Interviewer: The target is a DUF4143 domain-containing protein from Corynebacterium.

Target sequence: MLGANNQKLKEDLLTTGFLFESAVVHDLRIMVEALGGKIYHYRDSNGHEIDAVLTFPDGRWAAVEIKLGAKAALNAQDSLKKAVAQIKAAQPPAFLAIISGNGPTLTLGENTITFPLSSLGWHGK

Starting minibinder: QEIDEDGQFFPEYDPELARILREIRRRNFSPADKLFLLLLYRAARSSDPEQRREGLRALRRLFRRAAAAQ

Computed backbone of the complex, before any changes:
Amino acid sequence: MLGANNQKLKEDLLTTGFLFESAVVHDLRIMVEALGGKIYHYRDSNGHEIDAVLTFPDGRWAAVEIKLGAKAALNAQDSLKKAVAQIKAAQPPAFLAIISGNGPTLTLGENTITFPLSSLGWHGK
Amino acid sequence: QEIDEDGQFFPEYDPELARILREIRRRNFSPADKLFLLLLYRAARSSDPEQRREGLRALRRLFRRAAAAQ
């Protein structure tokens, strides 16, 4: 029972994380496209992944990581920066963001911030 | 500031946030700066007072910096 329930719980948590990421990407796409930009999922042959890379008509770009859990979001900065470093671009990213389900709002560097999706207003109470 | 189209109640109207949003929309910021400012604007609307304070502080700082670069 516990083993089967544990497997079911793990599958449910993975599904929830995917749905959360999909919802955030949907909201980001609306905002990005309104500004003339595009949104992509990034994955390279070395296994580095970025949930959303945002590009704009003036050649600037940004990278966003999406983690439902607050602990995962706070731990995501290093992997996001490593993945960003793999992108051969003419300019560094304009900003980095890590969006969580319920994590804190914090400045993590000059152009890096984490904040919860509830701060976007559409999914809060 | 307008009520959300979803009919959800949000923190009370904040005149500073309303002014900042109008300025983000009015000014000729680069698209990337506009997006970052809009994300911080939404963070500054948090119902959690501590997160709202941090979001507003970050928003003010970025707005001043982006505006000064024009």
């Amino acid at each position: 029972m516990l083993g089967a329930n544990n497997q079911k719980l793990k599958e449910d948590l993975l599904t929830t994380g995917f749905l959360f990421e999909s919802a955030v990407v949907h909201d980001l796409r609306i905002m990005v496209e309104a500004l003339g930009g595009k949104i992509y999922h990034y994955r390279d042959s070395n296994g580095h992944e970025i949930d959303a890379v945002l590009t704009f008509p003036d050649g600037r770009w940004a990278a966003v990581e999406i983690k439902l859990g607050a602990k995962a979001a706070l731990n995501a900065q290093d992997s996001l920066k490593k993945a960003v470093a793999q992108i051969k671009a003419a300019q560094p990213p304009a900003f980095l963001a890590i969006i969580s389900g319920n994590g804190p709002t914090l400045t993590l560097g000059e152009n890096t911030i984490t904040f919860p999706l509830s701060s976007l207003g559409w999914h809060g109470k | 500031q307008e009520i959300d189209e979803d009919g959800q109640f949000f923190p009370e109207y904040d005149p500073e946030l309303a002014r900042i949003l109008r300025e983000i929309r009015r000014r000729n910021f680069s698209p990337a700066d506009k997006l970052f400012l809009l994300l911080l604007y939404r963070a500054a609307r948090s119902s959690d007072p501590e997160q709202r304070r941090e979001g507003l502080r970050a928003l003010r700082r970025l707005f001043r910096r982006a505006a000064a670069a024009q």

All structures and binding effects discussed here are computed predictions, not measurements.

What does I3F+F36M do to the binder?

Designer: It is predicted to strengthen binding and becomes the parent sequence. In binder helix 2, Phe36 touches target Phe95, Asn111 and Ile113, while the flexible methionine keeps only Phe95. In helix 3, Gln51 and Arg61 gain hydrogen bonds to target Thr105 and Thr107, which may outweigh that loss. Position 3, in strand 1, has no steady contact either way, but neither mutation can be credited alone.

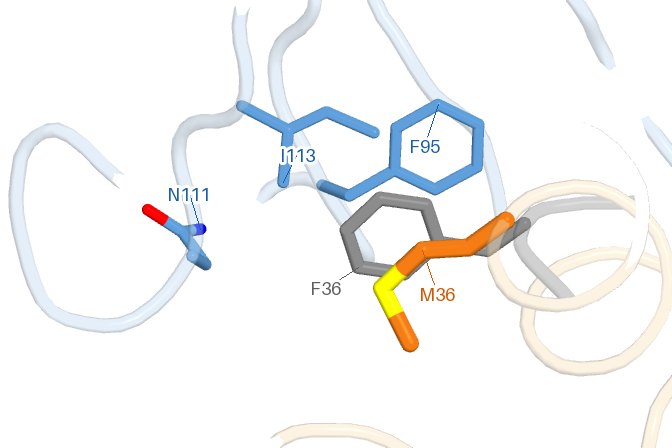
F36M beside target Phe95, Asn111 and Ile113, with the old side chain gray, the new one orange and target residues blue. These views use one predicted model apiece and draw its polar contacts as dashes; the description keeps to bonds found in a majority of the models.

Interviewer: What about P31R+M36V?

Designer: Predicted affinity decreases. In helix 2, Arg31 adds a hydrogen bond to the backbone of target Leu35, and Val36 reaches target Ile113. However, binder Lys34 and Leu39 lose target Leu35 and Phe95, respectively. Branched valine may also suit the helix less than methionine does.

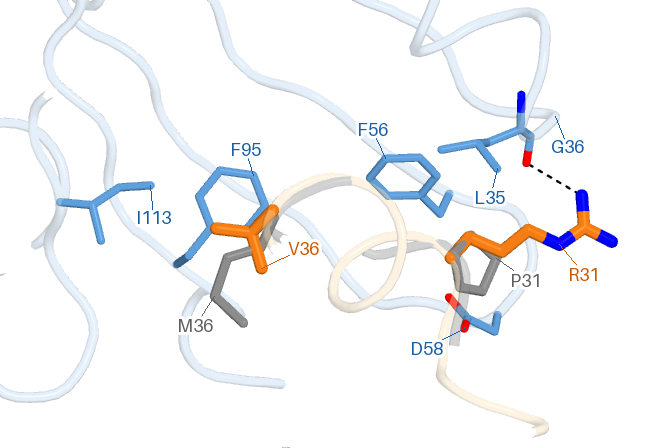
P31R+M36V with target Leu35, Phe56, Phe95 and Ile113.

Interviewer: And E5I+L39F+E54Q+L56R?

Designer: This variant is predicted to bind better, so all four mutations join the parent sequence. In helix 2, Phe39 keeps leucine's contacts with target Met31, Phe95 and Phe115 and adds Leu28 and Leu120, plausibly filling that hydrophobic patch more fully. In helix 3, Gln54 adds contact with target Pro104 and a hydrogen bond to the Thr105 backbone. Binder positions 5 and 56 make no steady contact. Individual contributions remain unresolved.

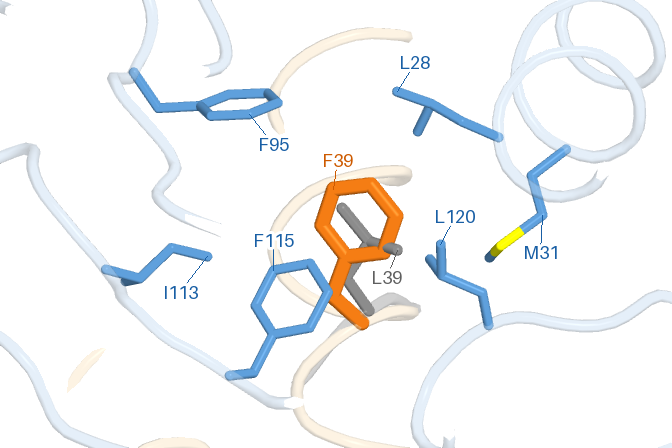
L39F among target Leu28, Met31, Phe95, Phe115 and Leu120.

Interviewer: How does Q8E+A43Q fare?

Designer: Predicted binding is essentially unchanged, and the parent sequence stays. In helix 2, Ala43 touches target Thr105; glutamine adds Phe115 and a hydrogen bond to the Pro116 backbone. Binder Arg42 loses target Ser119, perhaps offsetting this. Position 8, in strand 2, remains without a steady partner.

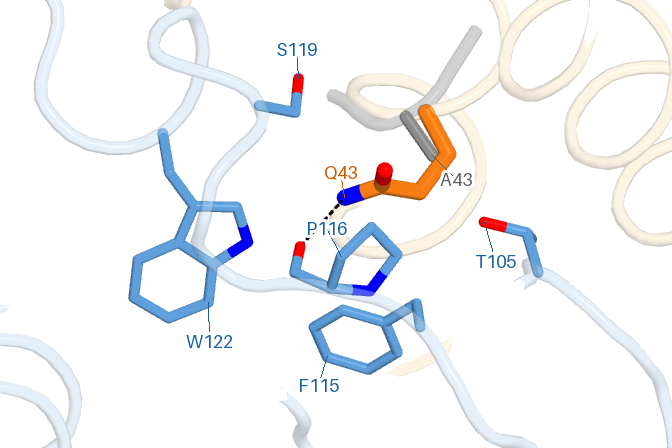
A43Q near target Thr105, Phe115, Pro116 and Ser119.

Interviewer: What happens with A43Q+R61E?

Designer: Predicted affinity falls sharply. Binder Gln43 hydrogen-bonds to target Thr105, Ser118 and Ser119, but Glu61 loses arginine's hydrogen bond to target Thr107, and binder Leu62 also leaves that threonine. Since A43Q is tolerated alongside Q8E, the shorter, oppositely charged Glu61 is the likelier cause.

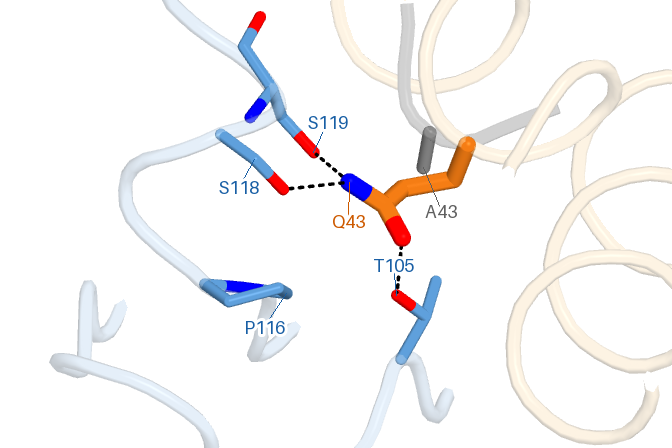
A43Q with target Thr105, Pro116, Ser118 and Ser119.

Interviewer: And Q8M+L38F+L40Q+R65A?

Designer: The calculation disfavors it. Binder Met8 reaches target Trp122, and Phe38 reaches target Met31 and Leu120. But polar Gln40, in helix 2, only grazes target Ile113, where leucine rests, and Ala65, in helix 3, gives up target Glu110. Binder Gln51 also loses hydrogen bonds. The new hydrophobic contacts apparently cannot compensate.

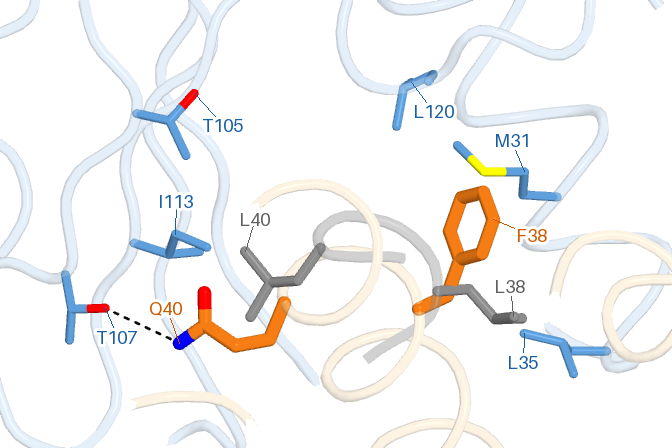
L38F+L40Q near target Met31, Thr107, Ile113 and Leu120.

Interviewer: What does P31I+D33S+R42L+R65G do?

Designer: It is predicted to weaken binding greatly. Binder Ile31 touches more of the target than proline does, but Ser33 loses the salt bridge to target Arg60, and Leu42 and Gly65 lose hydrogen bonds to the target backbone at Gly121 and Glu110. Binder Ser30 also releases Arg60. Together, these polar links probably matter more than the added packing.

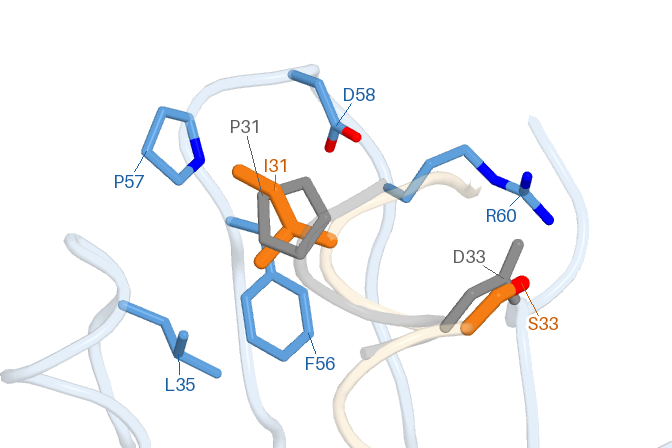
P31I+D33S beside target Phe56, Pro57, Asp58 and Arg60.

Interviewer: How about P31E+K34E+L40F+R61L?

Designer: By the model, it is far less likely to bind. It cannot be placed reliably, so its contacts are unknown. It replaces the binder proline against target Phe56 with a charge, reverses the charge near target Leu35, adds bulk at target Ile113 and removes the arginine bonded to target Thr107. Any of these could contribute.

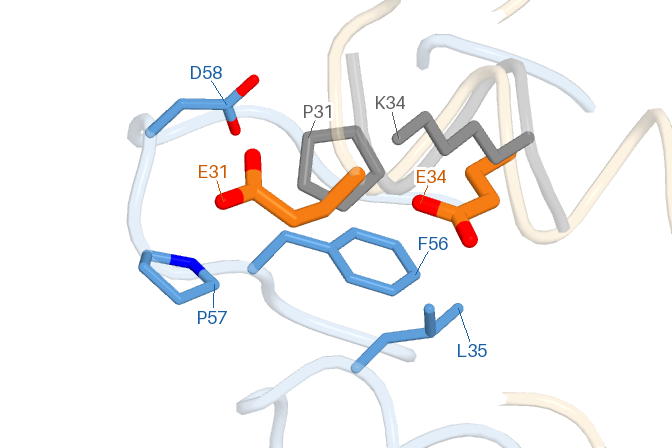
P31E+K34E with target Leu35, Phe56, Pro57 and Asp58.

Interviewer: And L40V+A43Q?

Designer: It is predicted to bind worse. The shorter Val40 only brushes target Ile113, while Gln43 hydrogen-bonds to the backbone of target Thr107. The binder shifts, and its Leu35 and Phe39 lose target Phe56 and Leu28, respectively. Leucine's nonpolar reach at position 40 may help seat the helix.

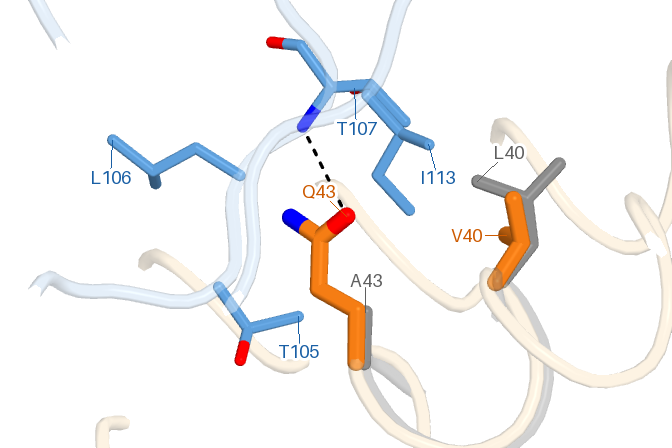
L40V+A43Q near target Thr105, Leu106, Thr107 and Ile113, with the old binder laid onto the new pose.

Interviewer: What comes of L35F+A58H?

Designer: Predicted affinity decreases steeply. In helix 2, Phe35 retains leucine's target partners, Met31, Leu35, Phe56 and Phe95, and adds Leu28, Val32 and Leu54. In helix 3, His58 gains target Thr105 and Ile113. Yet binder Ser30 and Asp33 both lose target Arg60, and Phe39 loses target Phe95. The added bulk may pry these anchors loose.

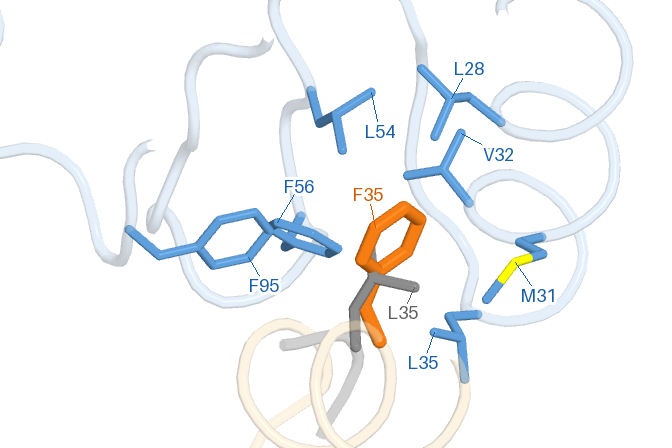
L35F among target Leu28, Met31, Val32, Leu35, Leu54, Phe56 and Phe95.

Interviewer: What about L38I+R42S+A43F+Q54H?

Designer: It is strongly disfavored by the calculation. Binder Phe43 spreads across target Thr105, Leu106, Thr107 and Phe115, Ser42 bonds to the target backbone at Ser119 instead of Gly121, and position 38 still lacks steady contact. His54 loses target Pro104 and Thr105, and binder Gln51 loses target Gly103 and Pro116. A looser hold by helix 3 may explain the result.

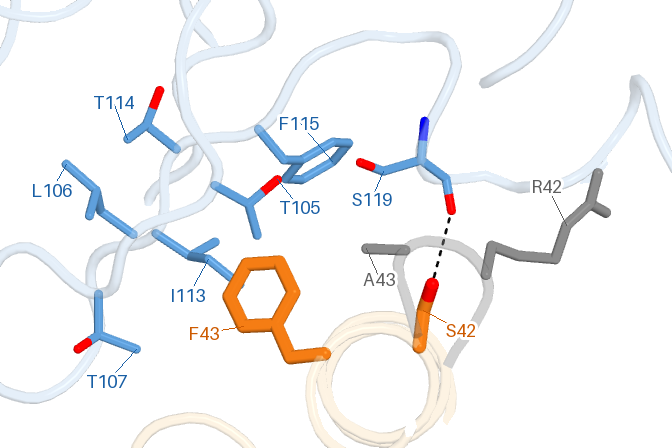
R42S+A43F with target Thr105, Leu106, Thr107, Phe115 and Ser119.

Interviewer: And A32L+R42P+A58E+R65S?

Designer: This is predicted to bind much worse, with no dependable placement. Proline probably disrupts helix 2, and the arginines bonded to target Gly121 and Glu110 are gone. Replacing the binder's small alanines could also crowd target Phe56 and Thr107.

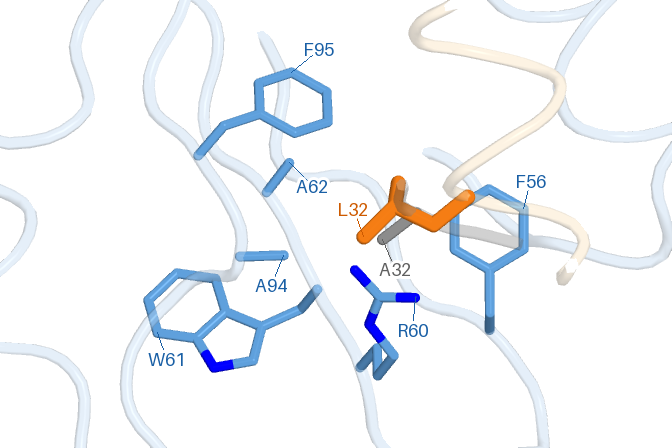
A32L beside target Phe56, Arg60, Ala94 and Phe95.

Interviewer: How does P31D+A43Q compare?

Designer: Predicted binding weakens greatly, and the binder's position is uncertain. Given the earlier tolerance of A43Q, suspicion falls on Asp31. Its charge plausibly suits target Phe56 less than proline's nonpolar ring does, and it may repel nearby target Asp58.

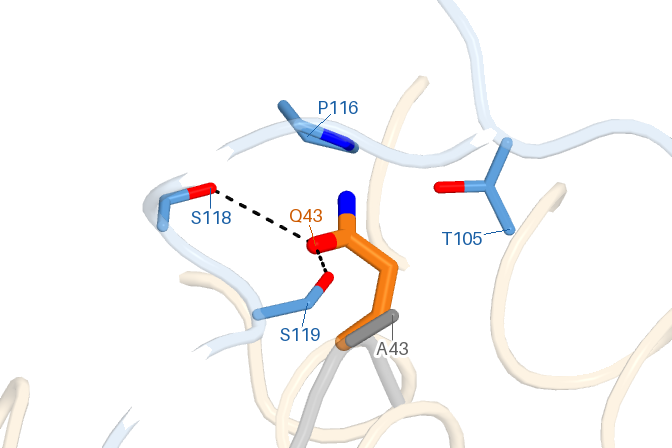
A43Q near target Thr105, Pro116, Ser118 and Ser119.

Interviewer: What does P31N+L35G+A43H+R61T give?

Designer: The model finds it much less likely to bind and offers no trustworthy arrangement. Gly35 removes a central hydrophobic side chain and may loosen helix 2. The other mutations alter the binder's partners for target Phe56, Thr105 and Thr107, so the causes cannot be separated.

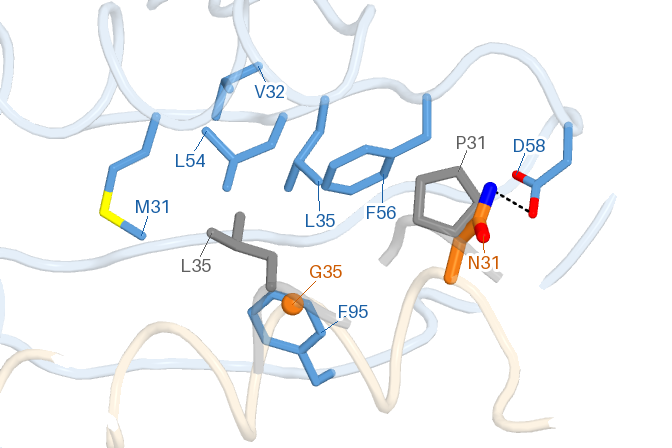
P31N+L35G with target Met31, Leu35, Phe56, Asp58 and Phe95.

Interviewer: And S30Q+L35M+Q51M+R65A?

Designer: The calculation strongly disfavors it, leaving its contacts unresolved. Binder Met35 stays hydrophobic, but the Met51 and Ala65 side chains cannot reproduce the hydrogen bonds to target Gly103, Thr105 and Glu110. Gln30, in the loop before helix 2, may be too long to meet target Arg60 as serine does.

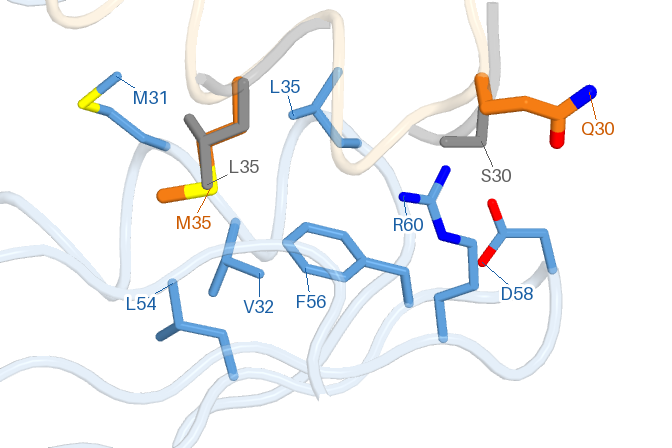
S30Q+L35M near target Met31, Leu35, Phe56 and Arg60.

Interviewer: How about L35A+M36A+F39K+L62S?

Designer: Predicted affinity drops a long way, and no reliable complex emerges. The alanines shrink the binder's hydrophobic face against target Phe95, Lys39 brings a charge to that nonpolar patch, and Ser62 replaces the leucine against target Thr107. Lost hydrophobic burial is a likely explanation.

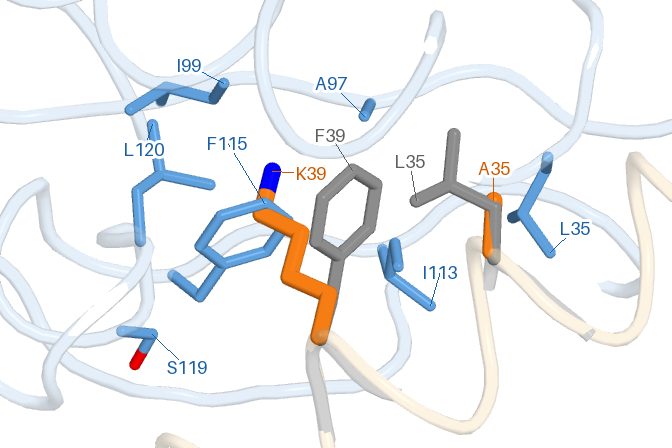
L35A+F39K near target Leu35, Ile113, Phe115 and Leu120, with the variant laid onto the earlier design's pose.

Interviewer: What happens with M36L+L62M?

Designer: It is predicted to weaken binding. Binder Leu36 still touches target Phe95, and Met62 still touches target Thr107, so their own contacts do not explain it. Despite gains elsewhere, binder Leu35 and Phe39 lose target Phe56 and Phe95, respectively, suggesting an indirect change in fit.

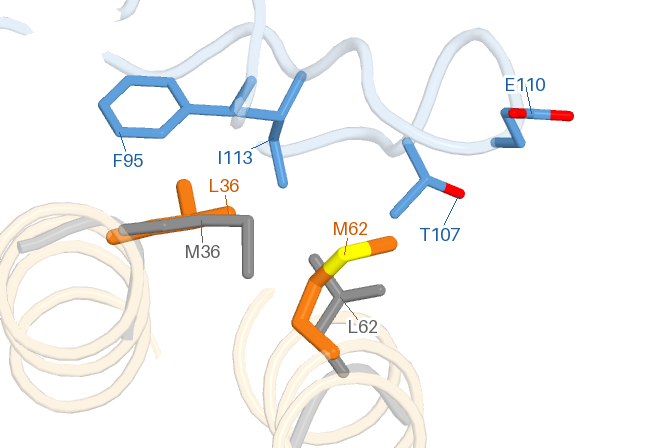
M36L+L62M with target Phe95, Thr107, Glu110 and Ile113.

Interviewer: Which design comes out best overall?

Designer: The one carrying I3F+E5I+F36M+L39F+E54Q+L56R. It is predicted to bind better than the start, and its interface is modelled with confidence.

Final sequence: QEFDIDGQFFPEYDPELARILREIRRRNFSPADKLMLLFLYRAARSSDPEQRRQGRRALRRLFRRAAAAQ

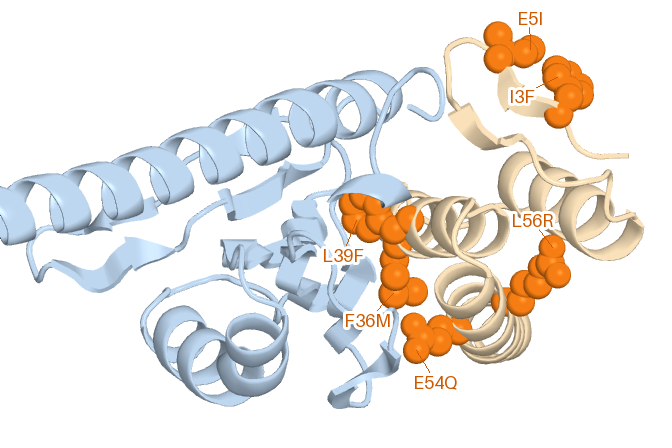
The whole final complex, with the target pale blue, the binder pale orange and side chains that differ from the start as orange spheres.

Interviewer: What does this target want from a binder?

Designer: The predictions favor a hydrophobic face on helix 2: leucine at 35 against target Met31, Leu35, Phe56 and Phe95, methionine at 36 on Phe95, phenylalanine at 39 reaching Leu28, Phe115 and Leu120, and leucine at 40 on Ile113. The binder's compact Pro31 and Ala32 cover target Phe56.

Around that face, they favor polar anchors. Binder Ser30 and acidic Asp33 hold target Arg60, and Gln51 and Gln54 hydrogen-bond to the target loop from Gly103 to Thr105. Long arginines at binder positions 42, 61 and 65 reach target Gly121, Thr107 and Glu110.

Because the mutations come in groups, these preferences are inferences. The predictions argue against shrinking or charging the hydrophobic face, placing acids at binder positions 31 or 61, putting proline within helix 2, and adding bulk that gains contacts at the expense of the polar anchors.